User: Which surface of the Burkholderiales plasmid stabilization protein does this antibody Fv cover?

Target: MSHKVKVLAYAKDDYREIRGYVKRKFGDKVWMTVEADFKKLLLQIADMPLAGFVPEEIEALGLVHYRQRLVGQTRVIYQIKGEEIFVHMFVDTGKDFASVLYDRLMSK

Starting Fv: VH: QVQLVQSGAEVKKPGASVKVSCKASGYNFIILAYHWVRQAPGQGLEWMGRIIPLRSYIKYAPRLQDRVTMTRDTSTSTVYMELSSLRSEDTAVYYCARAHNGSLLYWGQGTTVTVSS VL: DVVMTQSPLSLPVTLGQPASISCKSSQSLQNIDGKNGLNWFQQRPGQSPRRLIYWASNRDSGVPDRFSGSGSGTDFTLKISRVEAEDVGVYYCMQSFQKPYTFGQGTRLEIK

Predicted structure:
Amino acid sequence: MSHKVKVLAYAKDDYREIRGYVKRKFGDKVWMTVEADFKKLLLQIADMPLAGFVPEEIEALGLVHYRQRLVGQTRVIYQIKGEEIFVHMFVDTGKDFASVLYDRLMSK
Amino acid sequence: QVQLVQSGAEVKKPGASVKVSCKASGYNFIILAYHWVRQAPGQGLEWMGRIIPLRSYIKYAPRLQDRVTMTRDTSTSTVYMELSSLRSEDTAVYYCARAHNGSLLYWGQGTTVTVSS
Amino acid sequence: DVVMTQSPLSLPVTLGQPASISCKSSQSLQNIDGKNGLNWFQQRPGQSPRRLIYWASNRDSGVPDRFSGSGSGTDFTLKISRVEAEDVGVYYCMQSFQKPYTFGQGTRLEIK
């Protein structure tokens, strides 16, 4: 059973920031490949939402029904709510994930 | 800048207990995972367990679960590892470490525990 | 528990020459995203371990680019392209795929 995937506003901002960085640093051709990888991942999340991983940082915050998938150097953090899936974050693996996660989901 | 500062060296007799502290500098102490790893003289590294301070959520290494206790004090941003019923083979340097990207990025300076009669 | 096996256990190297360390796991460390829960640590004499590589091939910030990790599944390699005097120490692989986390036996790198 496929779920409906909704990308939240903060996550759209994350995605645009990543796109800008990749285009500036590596060019449009590289971005096309990265974009295809993201689109493929979102389809996989819709198809198999429970296959995502629960990292210790999510476990630490008691965030039930949140999971992670990875594309290259980017974490995709999503929440499963019934038949809907909400993408909350795209986070560079180089960042302090615990701090970014707390700031995004716990401070408001 | 993350720093993990551990308590000083300890000498204990067999059968006693030791409690090693690890004070985390910086913010967000309660939401981070803190691990303990030990290293006997001339030996490799052994993972002992992990505590997440927010809920005192703990996972122990099965080999040690009957003798190790991990706790925390949120007011001082400190985690503790207590090892009971000490034996000579527990002589080791004990490290605390903070996880990042699924493994142990930040390490304390180590605490030498010597168990001798 | 996942058993991690390193080779060689002792690695004498001439300054400026390459070094290579193998790590094998008793089961696959690869997740659904193709990332491997395999990490490399350096322990200089008298110091705490220092993480060099996470997810098999990702170099941590501040780690010189002469260090590189590769491999997938059960077979992993750490390479040093040109060994420097400061590289003396013991190198450990560690799996973080499942708890308990487990380390290889260590590889002692020495300048000959």
């Amino acid at each position: 059973m496929s779920h409906k995937v909704k990308v939240l506003a903060y996550a759209k901002d994350d995605y645009r920031e990543i796109r800008g960085y990749v285009k500036r640093k590596f060019g449009d051709k590289v971005w096309m490949t990265v974009e295809a990888d993201f689109k493929k991942l979102l389809l996989q999340i819709a198809d198999m939402p429970l296959a995502g991983f629960v990292p210790e940082e999510i476990e630490a915050l008691g965030l039930v029904h949140y999971r992670q998938r990875l594309v290259g150097q980017t974490r995709v953090i999503y929440q499963i709510k019934g038949e809907e899936i909400f993408v909350h974050m795209f986070v560079d693996t180089g960042k302090d994930f615990a701090s970014v996660l707390y700031d995004r989901l716990m401070s408001k | 800048q993350v720093q993990l500062v551990q308590s000083g060296a300890e000498v204990k007799k067999p059968g006693a207990s030791v409690k090693v502290s690890c004070k985390a500098s910086g913010y967000n102490f309660i939401i981070l995972a803190y691990h303990w790893v030990r290293q006997a003289p001339g030996q490799g590294l052994e993972w002992m367990g992990r505590i997440i301070p927010l809920r005192s959520y703990i996972k122990y290494a099965p080999r040690l679960q009957d003798r190790v206790t991990m706790t925390r004090d949120t007011s001082t941003s400190t985690v503790y590892m207590e090892l009971s019923s000490l034996r000579s083979e527990d002589t080791a340097v004990y490290y605390c470490a903070r996880a990042h990207n699924g493994s142990l990025l930040y390490w304390g300076q180590g605490t030498t525990v010597t168990v001798s009669s | 528990d996942v058993v991690m096996t390193q080779s060689p256990l002792s690695l004498p190297v001439t300054l400026g020459q390459p070094a290579s360390i193998s790590c094998k796991s008793s089961q696959s460390l690869q997740n659904i995203d193709g990332k491997n829960g395999l990490n490399w640590f350096q322990q200089r004499p008298g110091q705490s371990p220092r993480r060099l590589i996470y997810w098999a091939s990702n170099r941590d910030s501040g780690v010189p680019d002469r260090f590189s990790g590769s491999g997938s599944g059960t077979d992993f390699t750490l390479k040093i392209s040109r060994v420097e005097a400061e590289d003396v120490g013991v190198y450990y692989c560690m799996q973080s795929f499942q708890k308990p986390y487990t380390f290889g036996q260590g590889t002692r790198l020495e300048i000959k």

Reply: It covers an acidic helical patch around target Glu56, strand residues Arg69, Leu70 and Arg75, and a loop and helix from Thr93 to Tyr102. All structures and binding effects here are computed predictions, not measurements. Numbering runs sequentially along each chain, without an antibody scheme.

User: What does light Lys35Arg/Trp55Leu do?

Reply: This mutant is predicted to bind more weakly than the start. Light Lys35 hydrogen-bonds to the target Gly72 backbone, and light Trp55 rests against target Leu70 and Thr93. The mutant cannot be placed reliably, so its contacts are unknown.

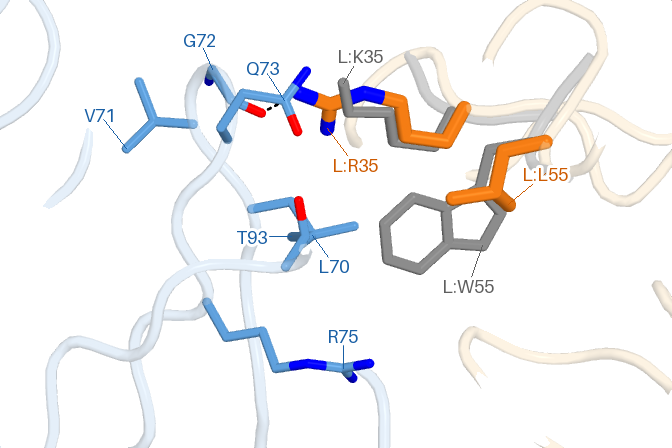
Light Lys35Arg/Trp55Leu, with old side chains gray, new ones orange, and target residues including Leu70, Gly72 and Thr93 blue. Dashes in these pictures mark polar contacts in a single prediction; the text counts only contacts that most of the models share.

User: And heavy Asn101Tyr/light Trp55Asn?

Reply: It is inferior to the start by the score. It replaces both the tryptophan and an asparagine that hydrogen-bonds to target Arg75 and the Thr93 backbone. Either could matter, but the modelled complex is too uncertain to tell.

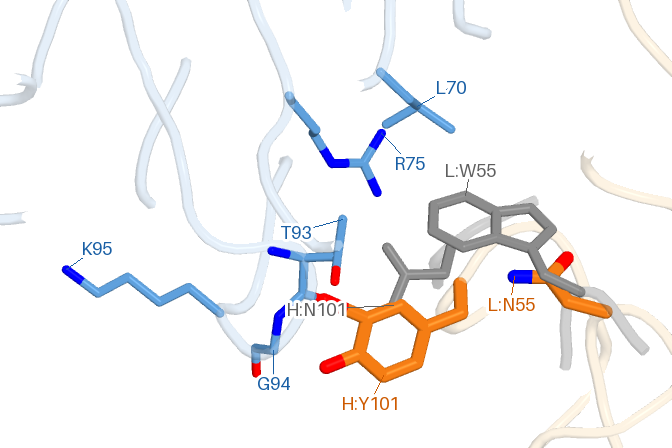
Heavy Asn101Tyr/light Trp55Asn beside target Leu70, Arg75 and Thr93.

User: What about heavy Ile52Phe?

Reply: This is a predicted gain and becomes the running best. Isoleucine touches target Ala60, while phenylalanine also reaches Glu56 and Glu57. The broader packing plausibly outweighs a lost salt bridge between heavy Arg50 and target Glu59.

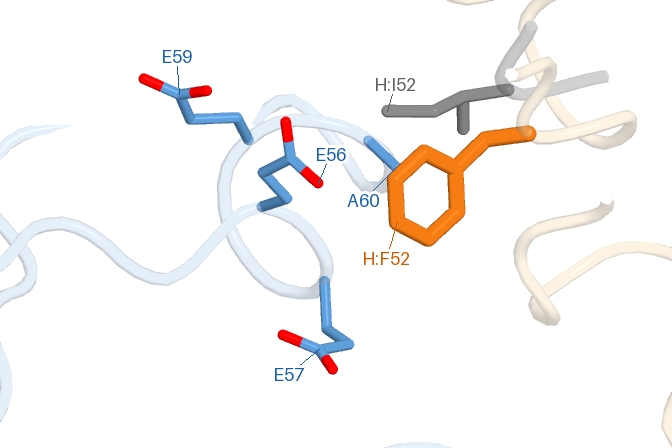
Heavy Ile52Phe beside target Glu56, Glu57 and Ala60.

User: From there, heavy Phe52Ile/His100Gly?

Reply: The predicted loss is large. The pair removes the phenyl ring and a histidine lying against target Asp96. Glycine may also loosen CDR-H3, though there is no dependable structure to check.

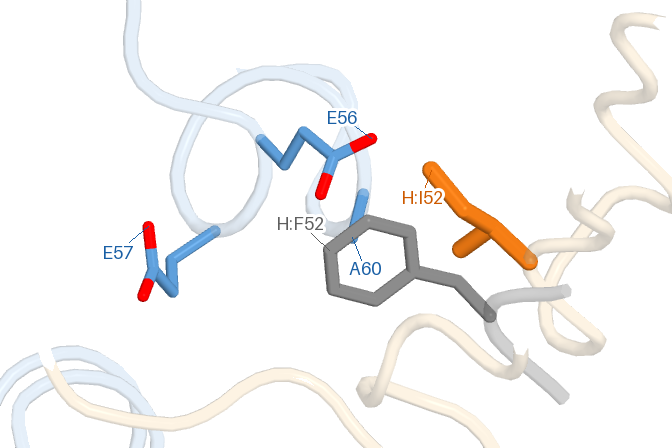
Heavy Phe52Ile near target Glu56, Glu57 and Ala60.

User: How does light Asp33Gly fare?

Reply: It is predicted to bind far more weakly. This CDR-L1 aspartate forms a salt bridge with target Arg69, hydrogen-bonds to the Leu70 backbone and packs against both. The mutant's placement is unresolved, but losing that side chain is the likely cause.

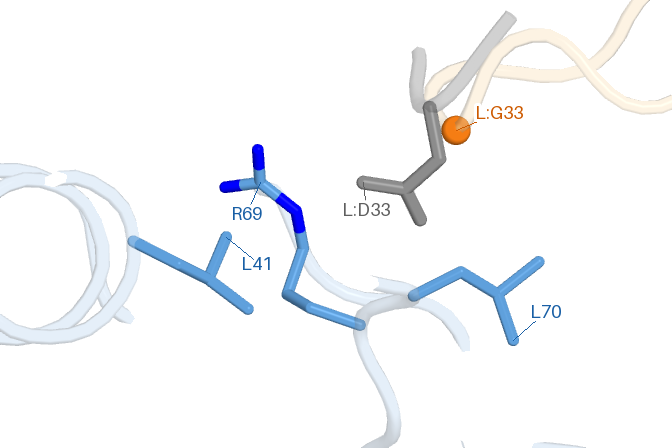
Light Asp33Gly near target Leu41, Arg69 and Leu70.

User: And heavy Phe52Lys?

Reply: By the score, it is far inferior. Lysine might seem suited to target Glu56 and Glu57, yet no convincing complex emerges. Perhaps a flexible, charged side chain cannot replace the ring's nonpolar packing.

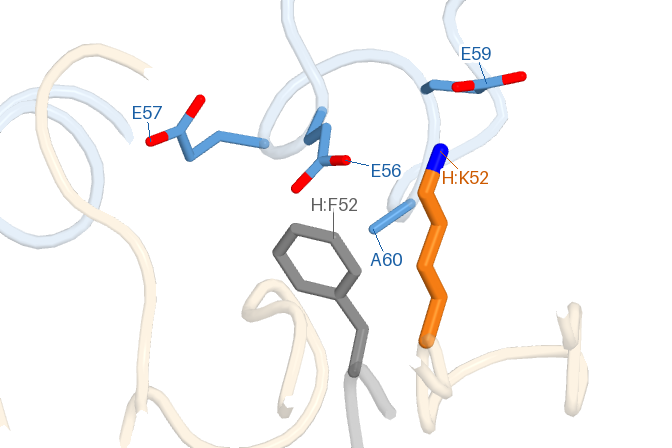
Heavy Phe52Lys with target Glu56, Glu57, Glu59 and Ala60.

User: What happens with heavy Arg50Lys/light Asp33Ile?

Reply: A large loss is predicted. Heavy Arg50 pairs with target Glu56, and light Asp33 with target Arg69. Lysine keeps the positive charge whereas isoleucine discards the negative one, but the new contacts are uncertain and the effects inseparable.

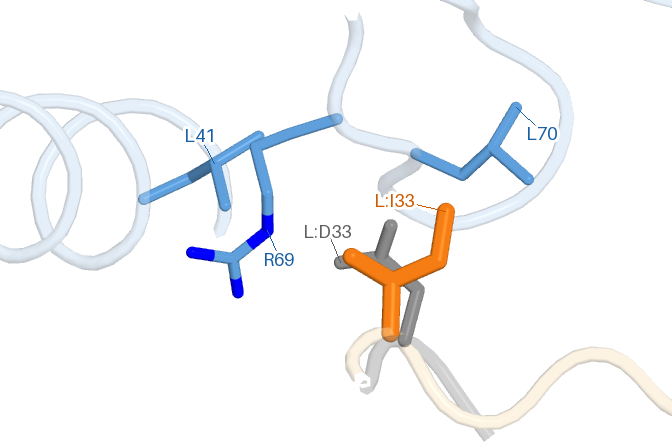
Light Asp33Ile, overlaid on the earlier design's pose, near target Arg69 and Leu70.

User: What about heavy Leu32His?

Reply: It is predicted to bind more tightly and joins the running best. Leucine in this CDR-H1 position only grazes target Asp96 and Ala98. Histidine packs against both and hydrogen-bonds to Asp96, suggesting that a polar ring suits this acidic spot. Heavy Ile31 also gains contact with target Ala98.

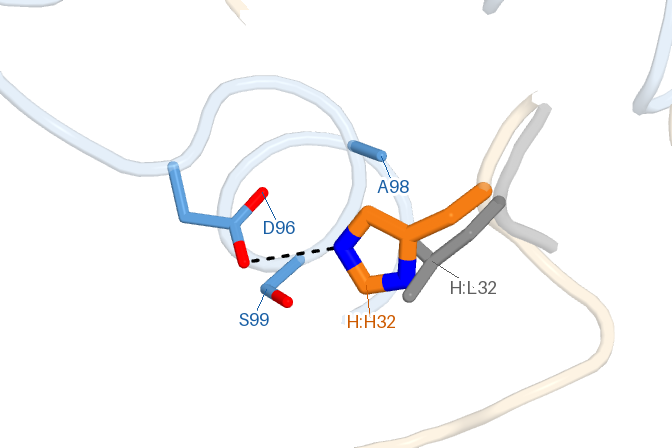
Heavy Leu32His beside target Asp96, Ala98 and Ser99.

User: And heavy Leu54Ile/Gly102Glu?

Reply: The pair is superior by the score, and both substitutions carry forward. Heavy residue 54 shifts from target Leu61 to Ala60. Where glycine has no lasting contact, the CDR-H3 glutamate forms a salt bridge with target Arg75, despite sitting near negatively charged Glu57. Heavy Asn28 also hydrogen-bonds to target Ser99. The bridge may help, but neither substitution is tested alone.

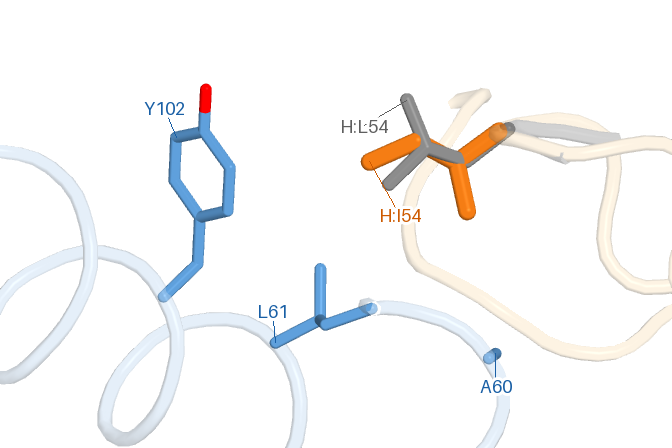
Heavy Leu54Ile near target Ala60, Leu61 and Tyr102.

User: How about heavy His100Tyr/light Asp33Arg?

Reply: This mutant is predicted to bind much more weakly. Tyrosine, like histidine, hydrogen-bonds to the target backbone around Lys95. Arginine, however, gives up aspartate's bonds and merely brushes target Ala51, Gly52 and Leu70, possibly repelled by Arg69. Light Ile32 and Trp55 lose packing too.

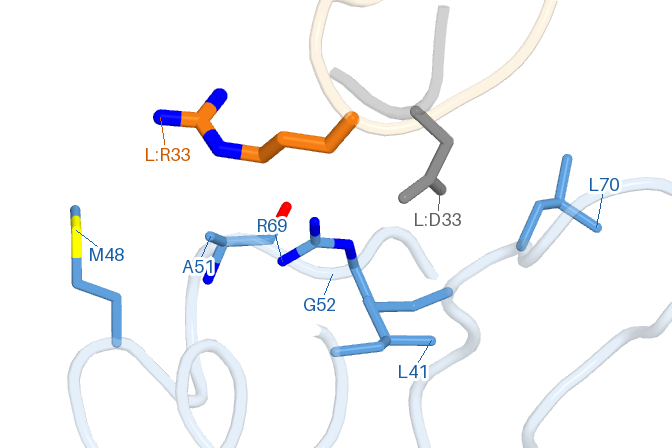
Light Asp33Arg among target Ala51, Gly52, Arg69 and Leu70.

User: And light Asp33Tyr by itself?

Reply: That is a large predicted loss. Tyrosine hydrogen-bonds to the target backbone from Ala51 to Phe53, but forfeits the Arg69 salt bridge and Leu70 hydrogen bond. Heavy Glu102 also loses its bridge to target Arg75. The new contacts apparently cannot compensate.

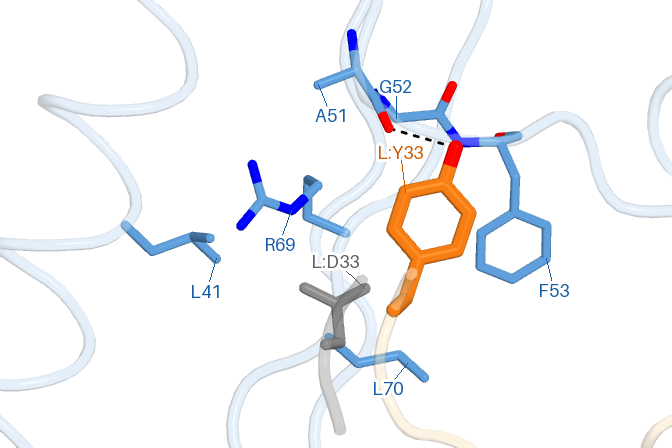
Light Asp33Tyr among target Ala51, Phe53, Arg69 and Leu70.

User: What does heavy Arg55Leu/Glu102Trp do?

Reply: It is inferior by the score. Leucine keeps contact with target Leu61 but lacks arginine's hydrogen bonds to the Glu59 and Ala60 backbone. Tryptophan trades the target Arg75 bridge for packing against Phe53 and Leu70. Exchanging polar bonds for nonpolar contact seems unfavorable in this combination.

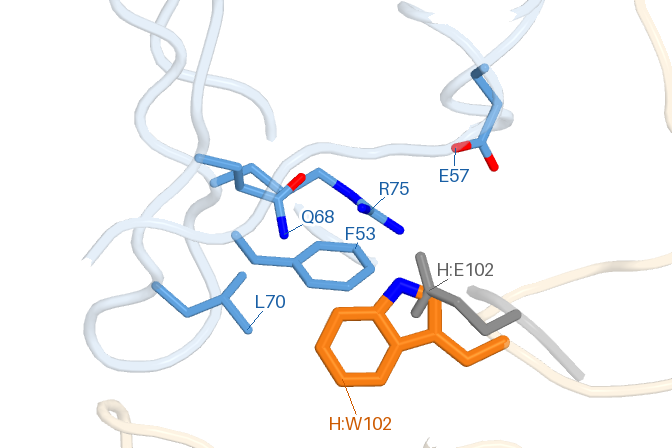
Heavy Glu102Trp beside target Phe53, Leu70 and Arg75.

User: And heavy Phe52Trp/light Lys99Tyr?

Reply: Weaker binding is predicted. Tryptophan keeps phenylalanine's packing partners, and both new residues hydrogen-bond to target Glu56, but light Lys99's salt bridge to it disappears. That may be the cost, although heavy Asn28 and Tyr57 also lose contacts.

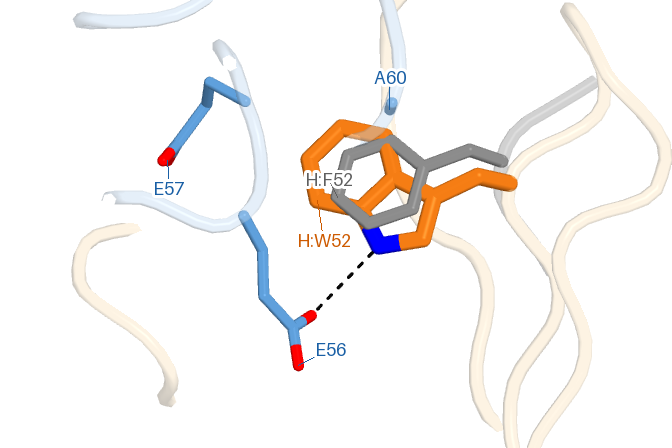
Heavy Phe52Trp with target Glu56, Glu57 and Ala60.

User: What about heavy His32Asn/light Asp33Ile?

Reply: The score marks it far inferior. Asparagine loses histidine's hydrogen bond and only skims target Asp96. Isoleucine lies against target Gly52, Phe53 and Leu70 but cannot pair with Arg69. Polar bonds from heavy Glu102 and light Lys35 also vanish, so the damage is probably spread out.

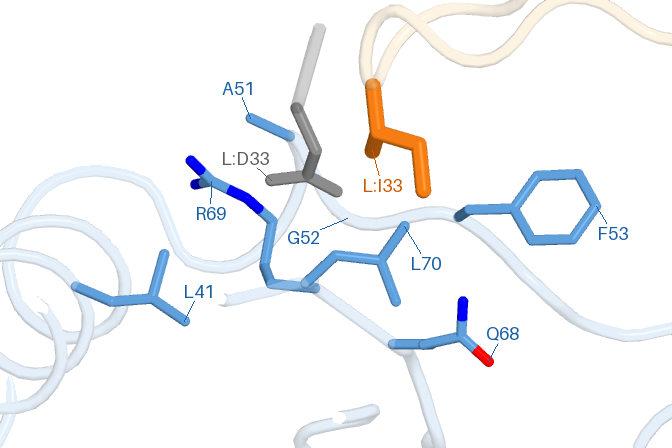
Light Asp33Ile among target Gly52, Phe53, Arg69 and Leu70.

User: How does heavy Phe52Ser/Glu102Arg fare?

Reply: It is predicted to bind far more weakly. Of phenylalanine's partners, serine retains only target Ala60. Arginine cannot bridge to target Arg75 and scarcely reaches Glu56, while heavy His32 lets go of target Asp96. Lost packing and lost charge pairing may both contribute.

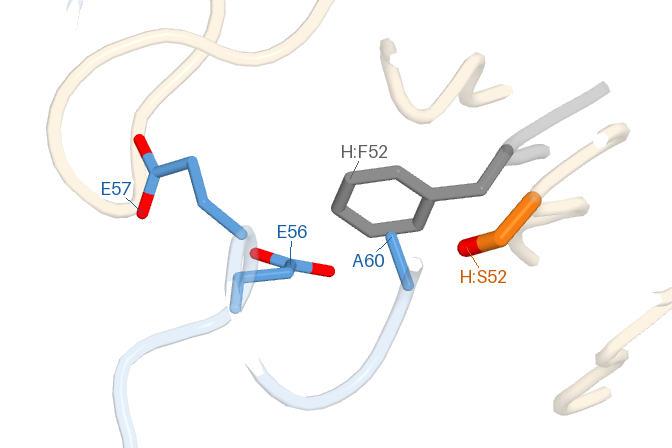
Heavy Phe52Ser near target Glu56, Glu57 and Ala60.

User: And heavy Phe52Ile/light Tyr54Leu?

Reply: This is a predicted gain and becomes the running best. Isoleucine keeps target Glu56 and Ala60 but leaves Glu57. The framework tyrosine only grazes target Thr93 and Gly94, and leucine makes no persistent contact. Heavy Ile31 trades target Ser99 for Leu61. These contacts do not clearly explain the gain, and neither substitution can take sole credit.

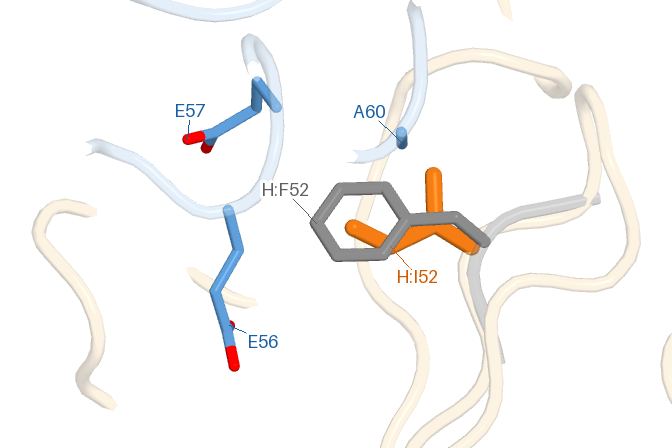
Heavy Phe52Ile beside target Glu56, Glu57 and Ala60.

User: Which design ranks highest overall?

Reply: That mutant does. It carries heavy Leu32His/Leu54Ile/Gly102Glu and light Tyr54Leu, with heavy position 52 back at isoleucine. It is predicted to bind far more tightly than the start, and its interface is modelled with confidence.

Final Fv: VH: QVQLVQSGAEVKKPGASVKVSCKASGYNFIIHAYHWVRQAPGQGLEWMGRIIPIRSYIKYAPRLQDRVTMTRDTSTSTVYMELSSLRSEDTAVYYCARAHNESLLYWGQGTTVTVSS VL: DVVMTQSPLSLPVTLGQPASISCKSSQSLQNIDGKNGLNWFQQRPGQSPRRLILWASNRDSGVPDRFSGSGSGTDFTLKISRVEAEDVGVYYCMQSFQKPYTFGQGTRLEIK

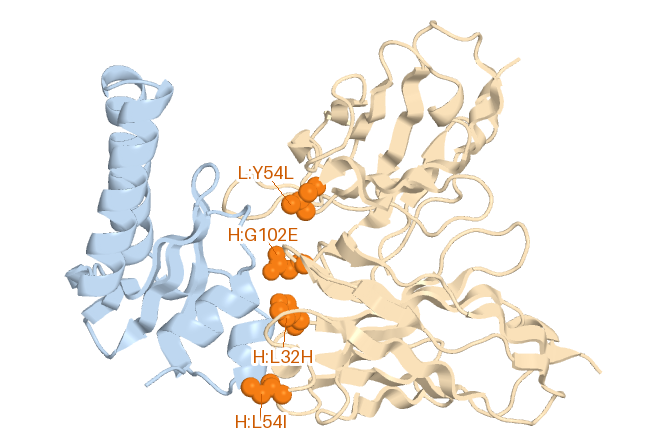
The final complex, with the target pale blue, the binder pale orange and side chains that differ from the start as orange spheres.

User: What does this target want from a binder?

Reply: The predictions favor matched charges surrounded by close packing. The clearest case is aspartate at light 33, facing target Arg69 and the Leu70 backbone: every mutant replacing it shows a large predicted loss. Histidine at heavy 32, against target Asp96, also has support from a single substitution.

The top design pairs heavy Glu102 with target Arg75, and heavy Arg50 and light Lys99 with target Glu56. It keeps hydrogen-bonding side chains at heavy 100 and 101 by target Thr93, and the broad ring of light Trp55 on target Leu70. Evidence for these comes only from paired substitutions. Heavy 52 suits a nonpolar side chain over target Ala60: phenylalanine beats isoleucine in the starting background, yet isoleucine serves in the top design.

The predictions argue against lysine at heavy 52, and against giving up a salt bridge for extra bulk or neutral hydrogen bonds.